The target is a single-stranded DNA-binding protein from an unclassified Demequina species, and the binder is a minibinder of 65 residues. Everything said here about structure or binding was computed; none of it was measured in a laboratory.

Target sequence: MGRIGPGEETESHMAYIATGRVATEPELASADDGVEICTFRLAATRLDRCGNPQTEWFMVRLHGDDAAVARDTIAKGADVVATGTLRPVPGESRMLIDGASVALSG

Starting binder sequence: DLKKYLKKNYKIKEDDPDVKELLELYEKAPSPELKEKIKKVMFKNGGKFSLKALIPFLIYILEQQ

The predicted pose of the binder on its target:
């Protein structure tokens, strides 16, 4: 469940939303073109049909100015919302929320 | 007051549709409690993050009603 498909189309974007807790310290790196990239893992919790909590794991990747802000503002353990494009991670069952925008939810 | 706060504290462009949408979501909220919840989230994030993450989150909150 961390997905909101608003049902209506947003301008040529497939926006995925996940809410959860930051599970790793955000790490900032530079891409080959000099654009900053910030990554961290997100533990999104949802209830299954039996009412049991299930943790769904995402990688979150921010680019550019948002990446630097996230590195400076978000710490492991923070409650956040992340929105972006959902992409598969090669060789992994875990999904990536790419091009993400993040805000404190908590 | 809310419109002024958003313009002062968020990275917004002139004629930013995100500001318009956020004000509409605020006015659409059916109760004073929900309006205050929306304001608290905006104030918590003021100056830190763009409106792009907040609008989908606020829509999600409103749809939970």
């Amino acid at each position: 469940m961390g997905r909101i498909g608003p049902g209506e189309e947003t301008e040529s974007h497939m926006a995925y939303i996940a809410t959860g807790r930051v599970a790793t310290e955000p790490e900032l790196a530079s891409a080959d073109d000099g654009v900053e990239i910030c990554t961290f893992r997100l533990a999104a919790t949802r209830l299954d049909r039996c009412g049991n909590p299930q943790t769904e794991w995402f990688m979150v990747r921010l680019h550019g100015d948002d990446a630097a802000v996230a590195r400076d503002t978000i710490a492991k353990g923070a409650d956040v919302v992340a929105t972006g494009t959902l992409r598969p991670v090669p060789g992994e069952s875990r999904m990536l929320i790419d091009g993400a925008s993040v805000a404190l939810s908590g | 007051d809310l419109k002024k706060y958003l313009k002062k504290n968020y990275k917004i462009k002139e004629d930013d549709p995100d500001v318009k949408e956020l004000l509409e979501l605020y006015e659409k909220a059916p109760s004073p409690e929900l309006k205050e919840k929306i304001k608290k989230v905006m104030f918590k994030n003021g100056g830190k993050f763009s409106l792009k993450a907040l609008i989908p989150f606020l829509i999600y909150i409103l749809e939970q009603q």

The first candidate carried one mutation, Phe49Met, in the loop that leads into the binder's fourth helix. Status of Phe49Met: predicted affinity diminished versus the incumbent, which was still the starting design. The incumbent's placement on the target was too uncertain for contacts at Phe49 to be read, and the same held for Met49. Methionine is greasy but flexible and has no ring, so the loss of a flat aromatic surface may have mattered. The starting design stayed the incumbent.

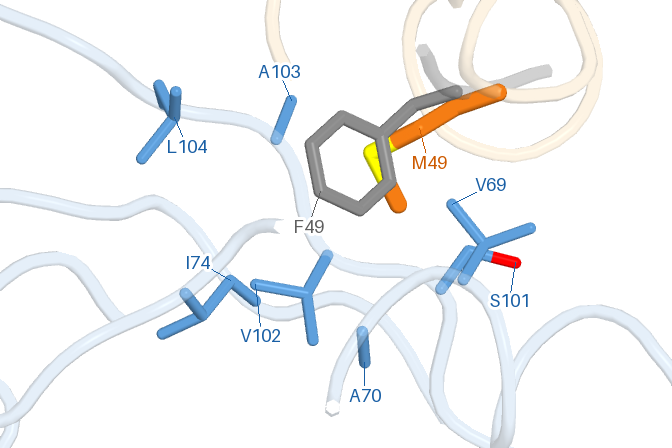
Close-up of Phe49Met, with the old side chain in gray, the new one in orange, and target residues including Val69, Ala70, Ile74 and Ala103 in blue. Here and below, any dashes link polar atoms that lie close in one sampled model; some don't hold up in repeat predictions, and the text doesn't count them.

The next candidate combined Phe49Trp in the loop with Ala53Leu and Phe57Lys, both in helix 4. This variant was built from the incumbent, and toward the target it was predicted to be the weaker binder. Neither the old side chains nor the new ones could be assigned dependable contacts. Phe57Lys was the most drastic change in character, replacing an aromatic ring with a positive charge, and that may have contributed. The three mutations were made together, however, so the loss cannot be pinned on any of them.

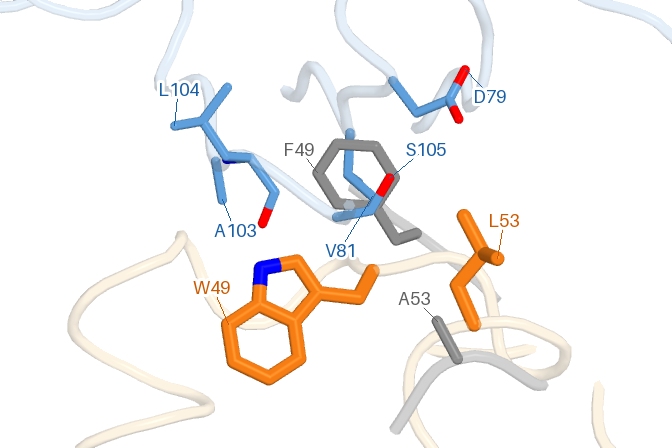
Close-up of Phe49Trp and Ala53Leu, with target residues Asp79, Val81, Ala103, Leu104 and Ser105.

Phe49Tyr came next, a change in the same loop that kept the ring and added a hydroxyl group. For this binder, Phe49Tyr was predicted to hinder binding. No trustworthy contacts were available for Phe49 or for Tyr49. The new hydroxyl is polar, and a plausible reading is that it was unwelcome where a purely greasy ring had been. The incumbent was unchanged.

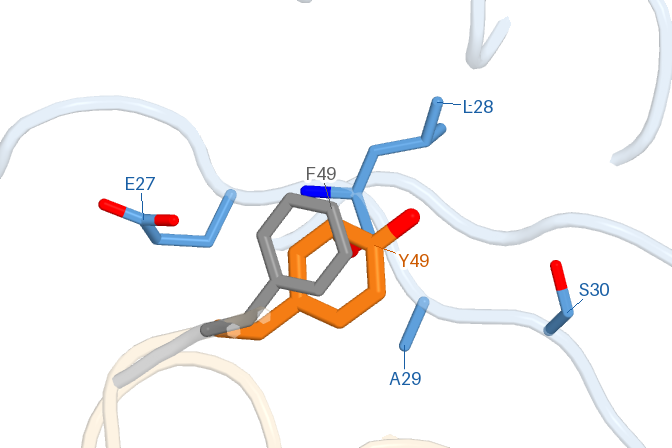
Close-up of Phe49Tyr, with target residues Glu27, Leu28, Ala29 and Ser30.

Attention then moved into helix 4 with Leu54Asn, which exchanged a greasy side chain for a polar amide. According to the prediction, the Leu54Asn variant bound the target worse than the incumbent did. The model gave no reliable contacts for either residue, so the structure itself offers no explanation. Chemistry suggests one: asparagine gives up the nonpolar surface that leucine could offer to the target or to the binder's own core.

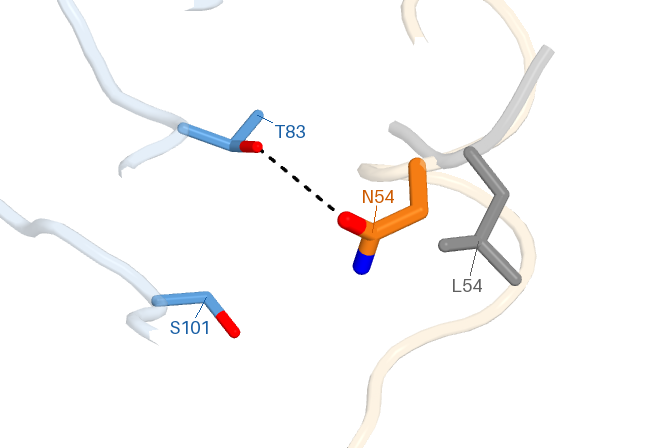
Close-up of Leu54Asn, with target residues Thr83 and Ser101.

Another triple followed: Lys11Pro in an early loop, Lys48Asn in the loop before helix 4, and Phe57Ile within that helix. Against the incumbent, these mutations were predicted to leave a poorer binder. The contacts of all three positions were unreadable before and after. Phe57Ile kept the side chain greasy but removed its ring, while the other two each removed a positive charge. Any of these could have played a part, and the combination does not separate them.

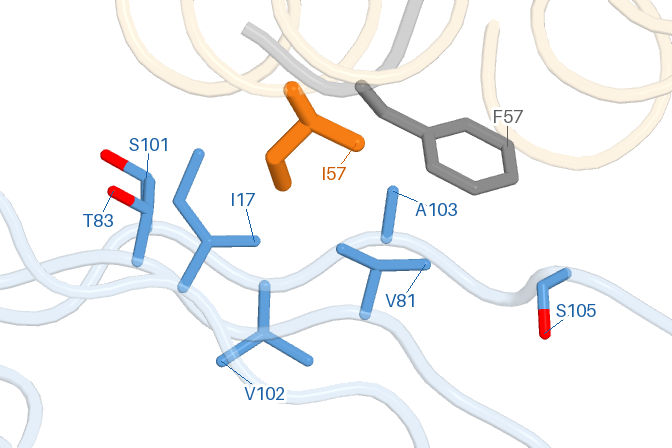
Close-up of Phe57Ile, with target residues including Ile17, Val81, Thr83, Ala103 and Ser105.

The following candidate changed Lys44Ile and Asn45Val, near the end of helix 3, and Lys52His in helix 4. Status of this triple: predicted affinity diminished versus the incumbent. None of the three positions had a contact that could be trusted in either model. Two polar side chains had become greasy ones, which might have cost favorable polar interactions, but with His52 present as well the cause remains open.

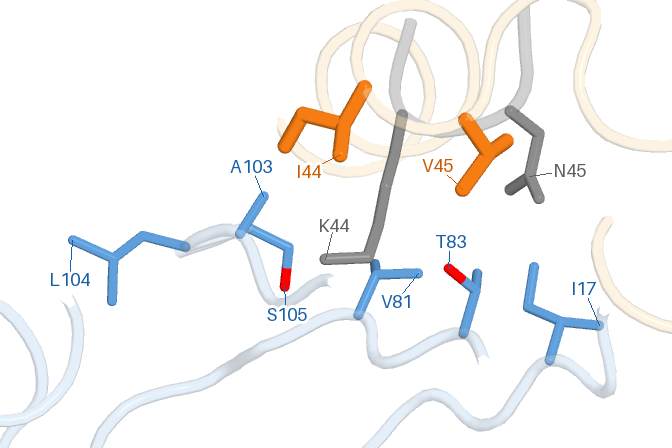
Close-up of Lys44Ile and Asn45Val, with target residues including Ile17, Val81, Ala103, Leu104 and Ser105.

Helix 4 was then altered at three places at once: Leu54Phe, Phe57Arg and Tyr60Val. The variant was built from the incumbent and was predicted to be the weaker binder toward the target. Once more, no contacts could be read with confidence on either side of the change. Phe57Arg put a positive charge where an aromatic ring had been, a swap that may well have been costly. Leu54Phe and Tyr60Val also changed size and shape, so the blame cannot be divided.

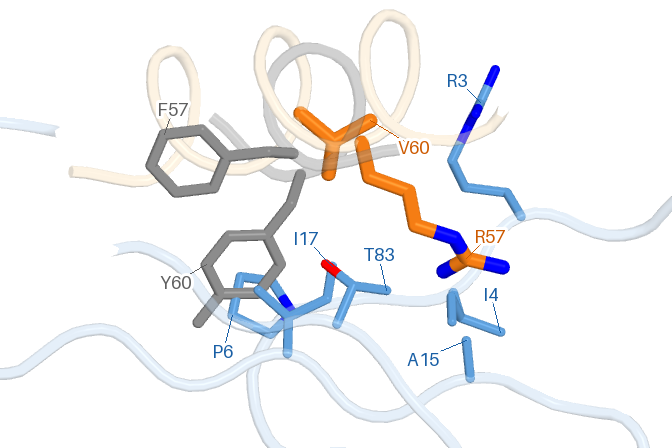
Close-up of Phe57Arg and Tyr60Val, with target residues including Arg3, Ile4, Ala15, Ile17 and Thr83.

Lys11Arg, Leu54Ser and Phe57Leu made up the next candidate, the first in an early loop and the other two in helix 4. For this binder, the set was predicted to be roughly binding-neutral. Contacts were again undefined at every mutated position. Lys11Arg preserved the positive charge and Phe57Leu preserved greasiness, which may partly explain the small effect. Leu54Ser was a larger shift in polarity, and the result cannot show whether one mutation offset another. The starting design remained the incumbent.

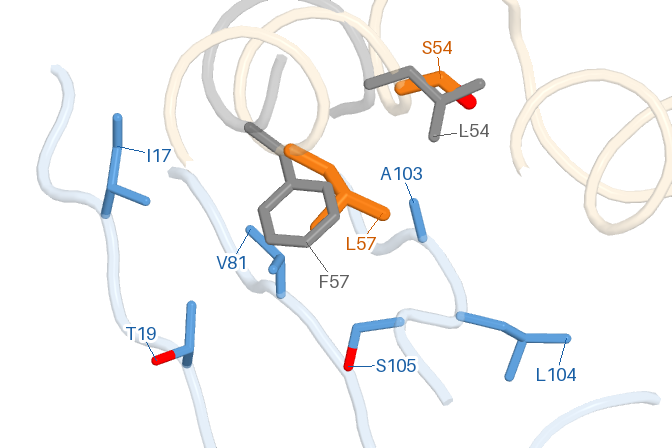
Close-up of Phe57Leu and Leu54Ser, with target residues including Ile17, Val81, Ala103, Leu104 and Ser105.

Lys11Arg returned in a new combination, with Lys48Phe in the loop and Pro56Glu in helix 4. According to the prediction, this variant bound the target worse than the incumbent did. The model could not place any of the three residues dependably, before or after. Pro56Glu introduced a negative charge and Lys48Phe exchanged a positive charge for a ring. Either might have been unfavorable, but no one mutation can be singled out.

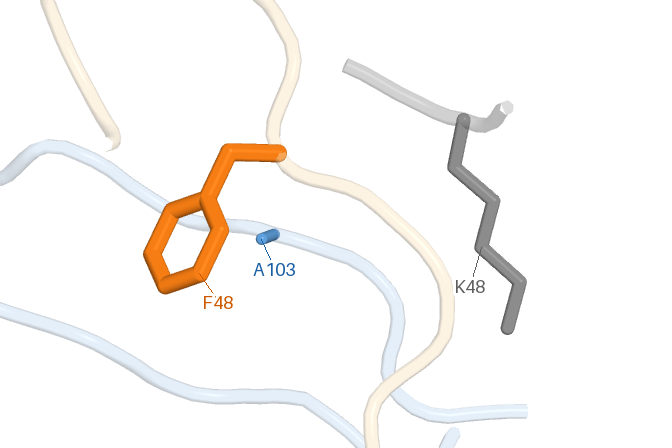
Close-up of Lys48Phe, with target residue Ala103.

Leu54Val, in helix 4, was then tried alone. Against the incumbent, Leu54Val was predicted to leave the binder a better one. Leu54 had no readable contact, whereas Val54 made a slight contact with the target's Ala103. Valine is still nonpolar but smaller than leucine, and that combination may suit the position. So light a touch hardly accounts for the gain by itself. Val54 was carried forward, and this variant became the incumbent.

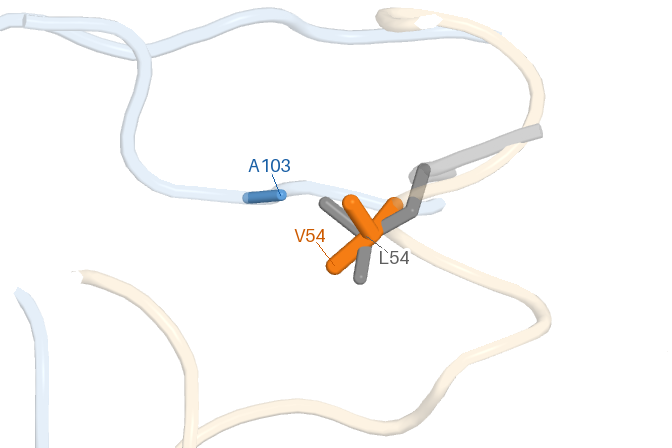
Close-up of Leu54Val, with target residue Ala103.

On this new background, Phe57Leu was tested by itself. Status of Phe57Leu: predicted affinity diminished versus the incumbent. Now the starting contacts could be described: Phe57, in helix 4, lay against the target's Thr19, Val81 and Ser105. With Leu57, the model no longer settled on a reliable arrangement. Leucine is greasy too, so the likelier loss is the broad, flat face of the aromatic ring. Phe57 was kept.

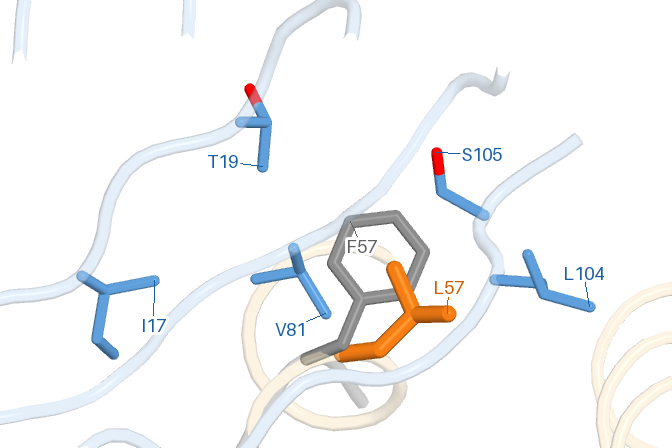
Close-up of Phe57Leu, with target residues Ile17, Thr19, Val81, Leu104 and Ser105.

The next candidate joined Glu24Lys in helix 2 to Pro56Ala and Leu58Ala in helix 4. The variant was built from the incumbent, and toward the target it was predicted to be much the stronger binder. Pro56 had rested on the target's Thr83; Ala56 kept that contact and added Ile17. Residues 24 and 58 had no lasting contact with the target before or after.

The surroundings shifted as well. Val41 gained contact with Ser105, Asn45 with Ala103, and Phe49 with Ala70, while Lys44 lost Gly106, Lys48 lost Thr73, and Phe49 lost Leu104. Alanine is small and, unlike proline, fits comfortably inside a helix, which may have let helix 4 sit closer. Still, the three mutations arrived together, and their shares are unknown. All three were carried forward with Val54 in the new incumbent.

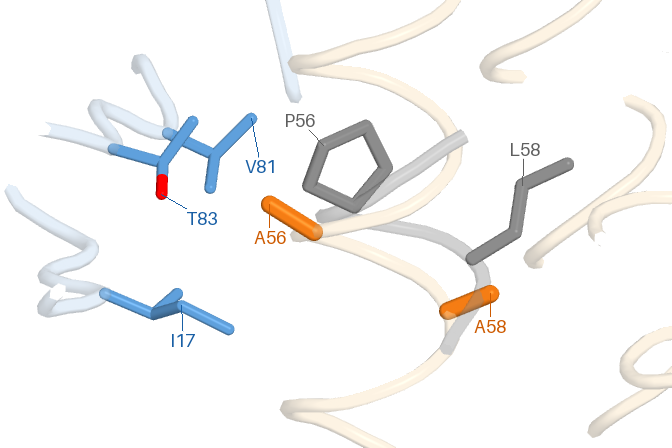
Close-up of Pro56Ala and Leu58Ala, with target residues Ile17, Val81 and Thr83.

Position 57 was examined again, this time with Phe57Val. For this binder, Phe57Val was predicted to hinder binding severely. In the incumbent, Phe57 lay against the target's Val81 and Ser105. With Val57 in place, the model lost any dependable arrangement, so no replacement contacts can be named. Valine is much smaller than phenylalanine and has no ring, and it probably covered too little of this greasy patch.

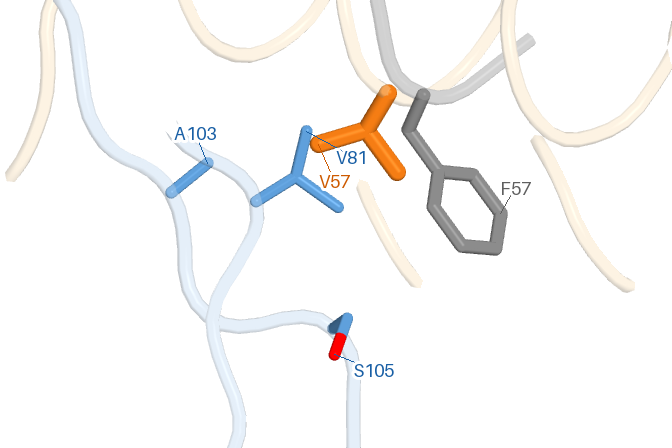
Close-up of Phe57Val, with target residues Val81, Ala103 and Ser105.

Phe57Leu was then repeated on the improved background. According to the prediction, the Phe57Leu variant bound the target far worse than the incumbent did. This time the binder's placement could be read, and Leu57 still met both Val81 and Ser105. The differences lay around it: Val41 lost Ser105, Phe49 exchanged Ala70 for Leu104, and Ile59 lost Ile17, although Ser50 gained a hydrogen bond to Ser101. Keeping the same neighbors was evidently not enough, and the missing aromatic ring is again the simplest suspect.

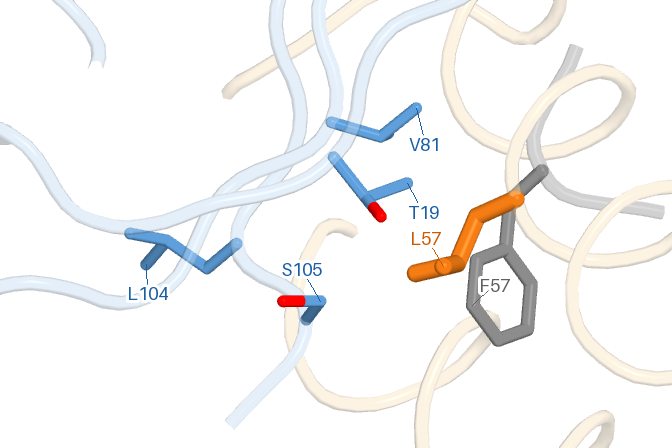
Close-up of Phe57Leu on the later background, with target residues Thr19, Val81, Leu104 and Ser105.

Ala56Ile enlarged one of the side chains recently introduced into helix 4. Against the incumbent, Ala56Ile was predicted to leave the binder a much poorer one. Both Ala56 and Ile56 touched the target's Ile17 and Thr83, so the direct contacts were the same. Elsewhere, Phe49 lost Ala103 and Ile59 lost Ile17, while Lys48 gained Thr73. The bulkier isoleucine may have crowded a closely fitted spot and disturbed its neighbors. Ala56 stayed.

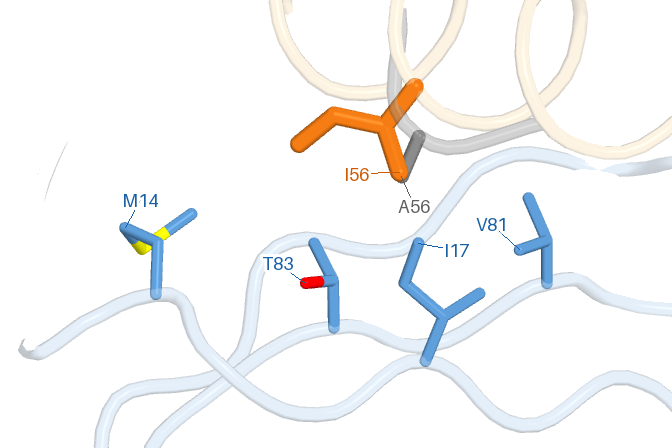
Close-up of Ala56Ile, with target residues Met14, Ile17, Val81 and Thr83.

A triple came next: Pro17Val and Glu21Leu in helix 2, with Ala53Gly in helix 4. Status of this combination: predicted affinity fell sharply versus the incumbent. Pro17 and Glu21 had no lasting contact with the target, but Ala53 had rested on Ser101, Val102 and Ala103. After the mutations, no reliable arrangement remained. Glycine has no side chain and tends to loosen helices, so Ala53Gly is a reasonable suspect, though the helix 2 mutations may have contributed.

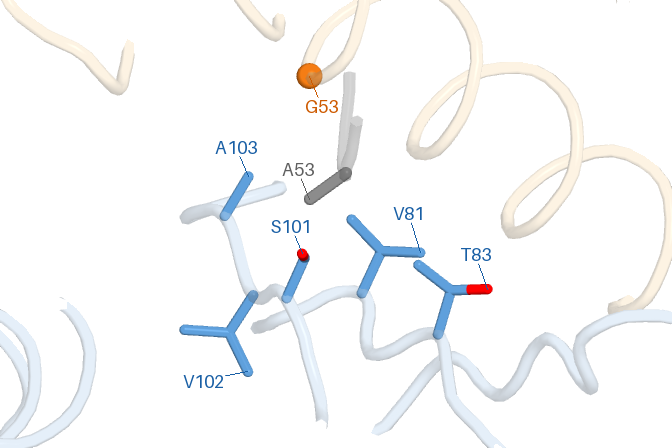
Close-up of Ala53Gly, with target residues Val81, Thr83, Ser101, Val102 and Ala103.

Phe49Trp was next tried alone, with the loop residue's surroundings now visible. The variant was built from the incumbent and was predicted to be the weaker binder toward the target. Phe49 sat among Val69, Ala70, Thr73, Ile74, Val102 and Ala103. Trp49 kept all of these except Ala103. Tryptophan is aromatic but larger, so the likely difficulty was its size in a space that phenylalanine already filled well.

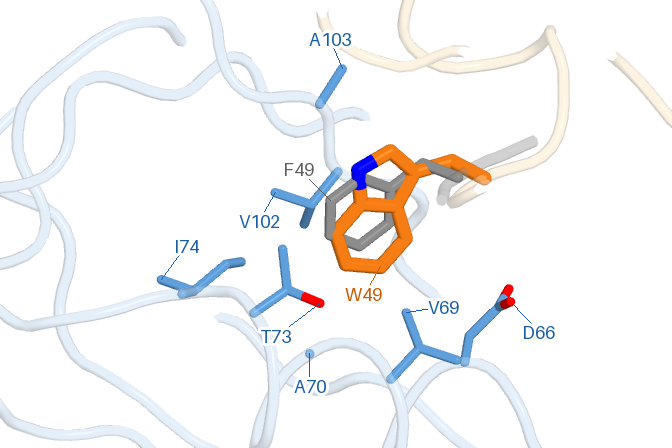
Close-up of Phe49Trp, with target residues including Val69, Ala70, Thr73, Ile74 and Ala103.

Phe49Tyr was also revisited on the improved background. For this binder, Phe49Tyr was predicted to hinder binding. Tyr49 still touched Val69, Ile74, Val102 and Ala103, lost Ala70, and picked up Leu104. It also formed a hydrogen bond to Thr73, which Phe49 had met only through packing. That bond did not rescue the variant, perhaps because placing a polar hydroxyl among mostly greasy neighbors carries a cost of its own. Phe49 remained in the incumbent.

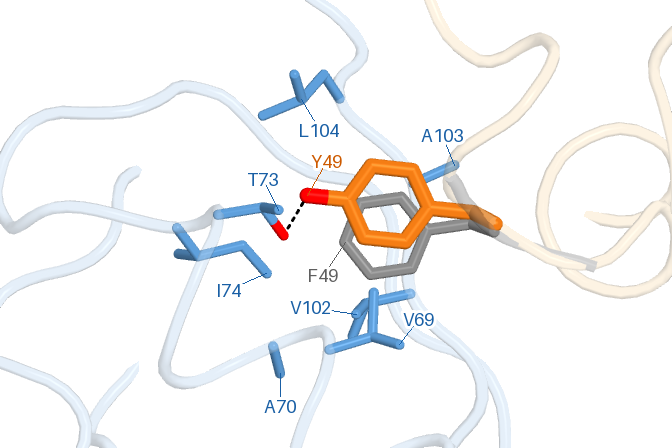
Close-up of Phe49Tyr on the later background, with target residues including Val69, Ala70, Thr73, Val102 and Leu104.

Asp18Asn, in helix 2, removed a negative charge while nearly preserving the side chain's size. According to the prediction, the Asp18Asn variant bound the target about as well as the incumbent did. Neither Asp18 nor Asn18 held a lasting contact with the target, which fits the small effect. The one recorded change was distant, where the binder's Glu63 came to rest on the target's Met1. Asn18 was not carried forward.

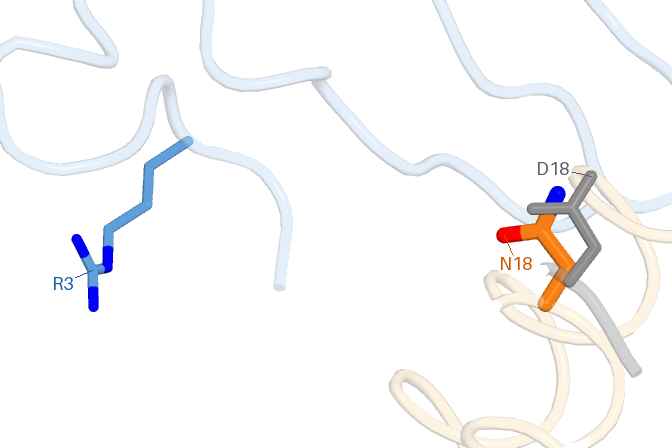
Close-up of Asp18Asn, with target residue Arg3.

The overall best was therefore the incumbent that entered this comparison, the starting design with Glu24Lys, Leu54Val, Pro56Ala and Leu58Ala. It was predicted to bind far better than the starting design, and its modelled interface was well defined.

Best binder sequence: DLKKYLKKNYKIKEDDPDVKELLKLYEKAPSPELKEKIKKVMFKNGGKFSLKAVIAFAIYILEQQ

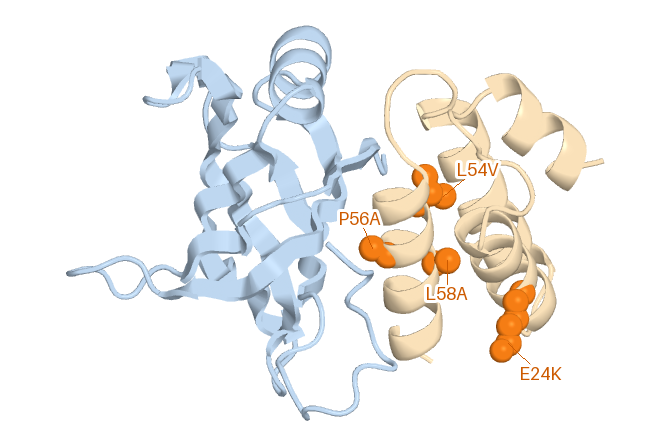
The whole complex of the best design, with the target in pale blue, the binder in pale orange, and the side chains that differ from the start shown as orange spheres.

Taken together, the predictions favor a binder that offers this target a largely greasy surface, built from helix 4, the loop before it and the end of helix 3. Two aromatic residues anchor it. Phe49 fills a space lined by the target's Val69, Ala70, Thr73, Ile74, Val102 and Ala103. Methionine, tryptophan and tyrosine were each predicted to be worse there when tried alone, so a plain, medium-sized ring looks best. Phe57 lies against Val81 and Ser105. Leucine alone was worse on two backgrounds and valine was far worse, so a ring is favored here too. Leucine was tolerated only within a neutral triple on the starting design, and the charged replacements at 57 were tested only alongside other mutations.

Between these anchors, small side chains appear to suit the helix. Ala53 meets Ser101, Val102 and Ala103, and Ala56 meets Ile17 and Thr83. Isoleucine at 56 was clearly disfavored, whereas the evidence against leucine or glycine at 53 comes only from combinations. Position 54 favored valine over leucine, and asparagine did poorly there.

Around this center, Ile59 touches Ile17, Tyr60 touches Ile17 and Thr19, Val41 touches Ser105, and Lys44 touches Leu104. Asn45 touches Ala103 and Leu104, and its side chain also forms a hydrogen bond to the backbone of Leu104. Greasy replacements at 44 and 45 accompanied a loss, but only together and with a third mutation, so keeping the polar pair is a cautious preference. None of these five positions was tested alone.

The mutations to avoid, on these predictions, are those that strip the rings from 49 or 57, add bulk at 56, or put a polar amide at 54. Two broader lessons follow. Preserved contacts do not guarantee preserved affinity, as Leu57 and Ile56 both showed, and an added hydrogen bond need not repay a poorer fit, as Tyr49 showed.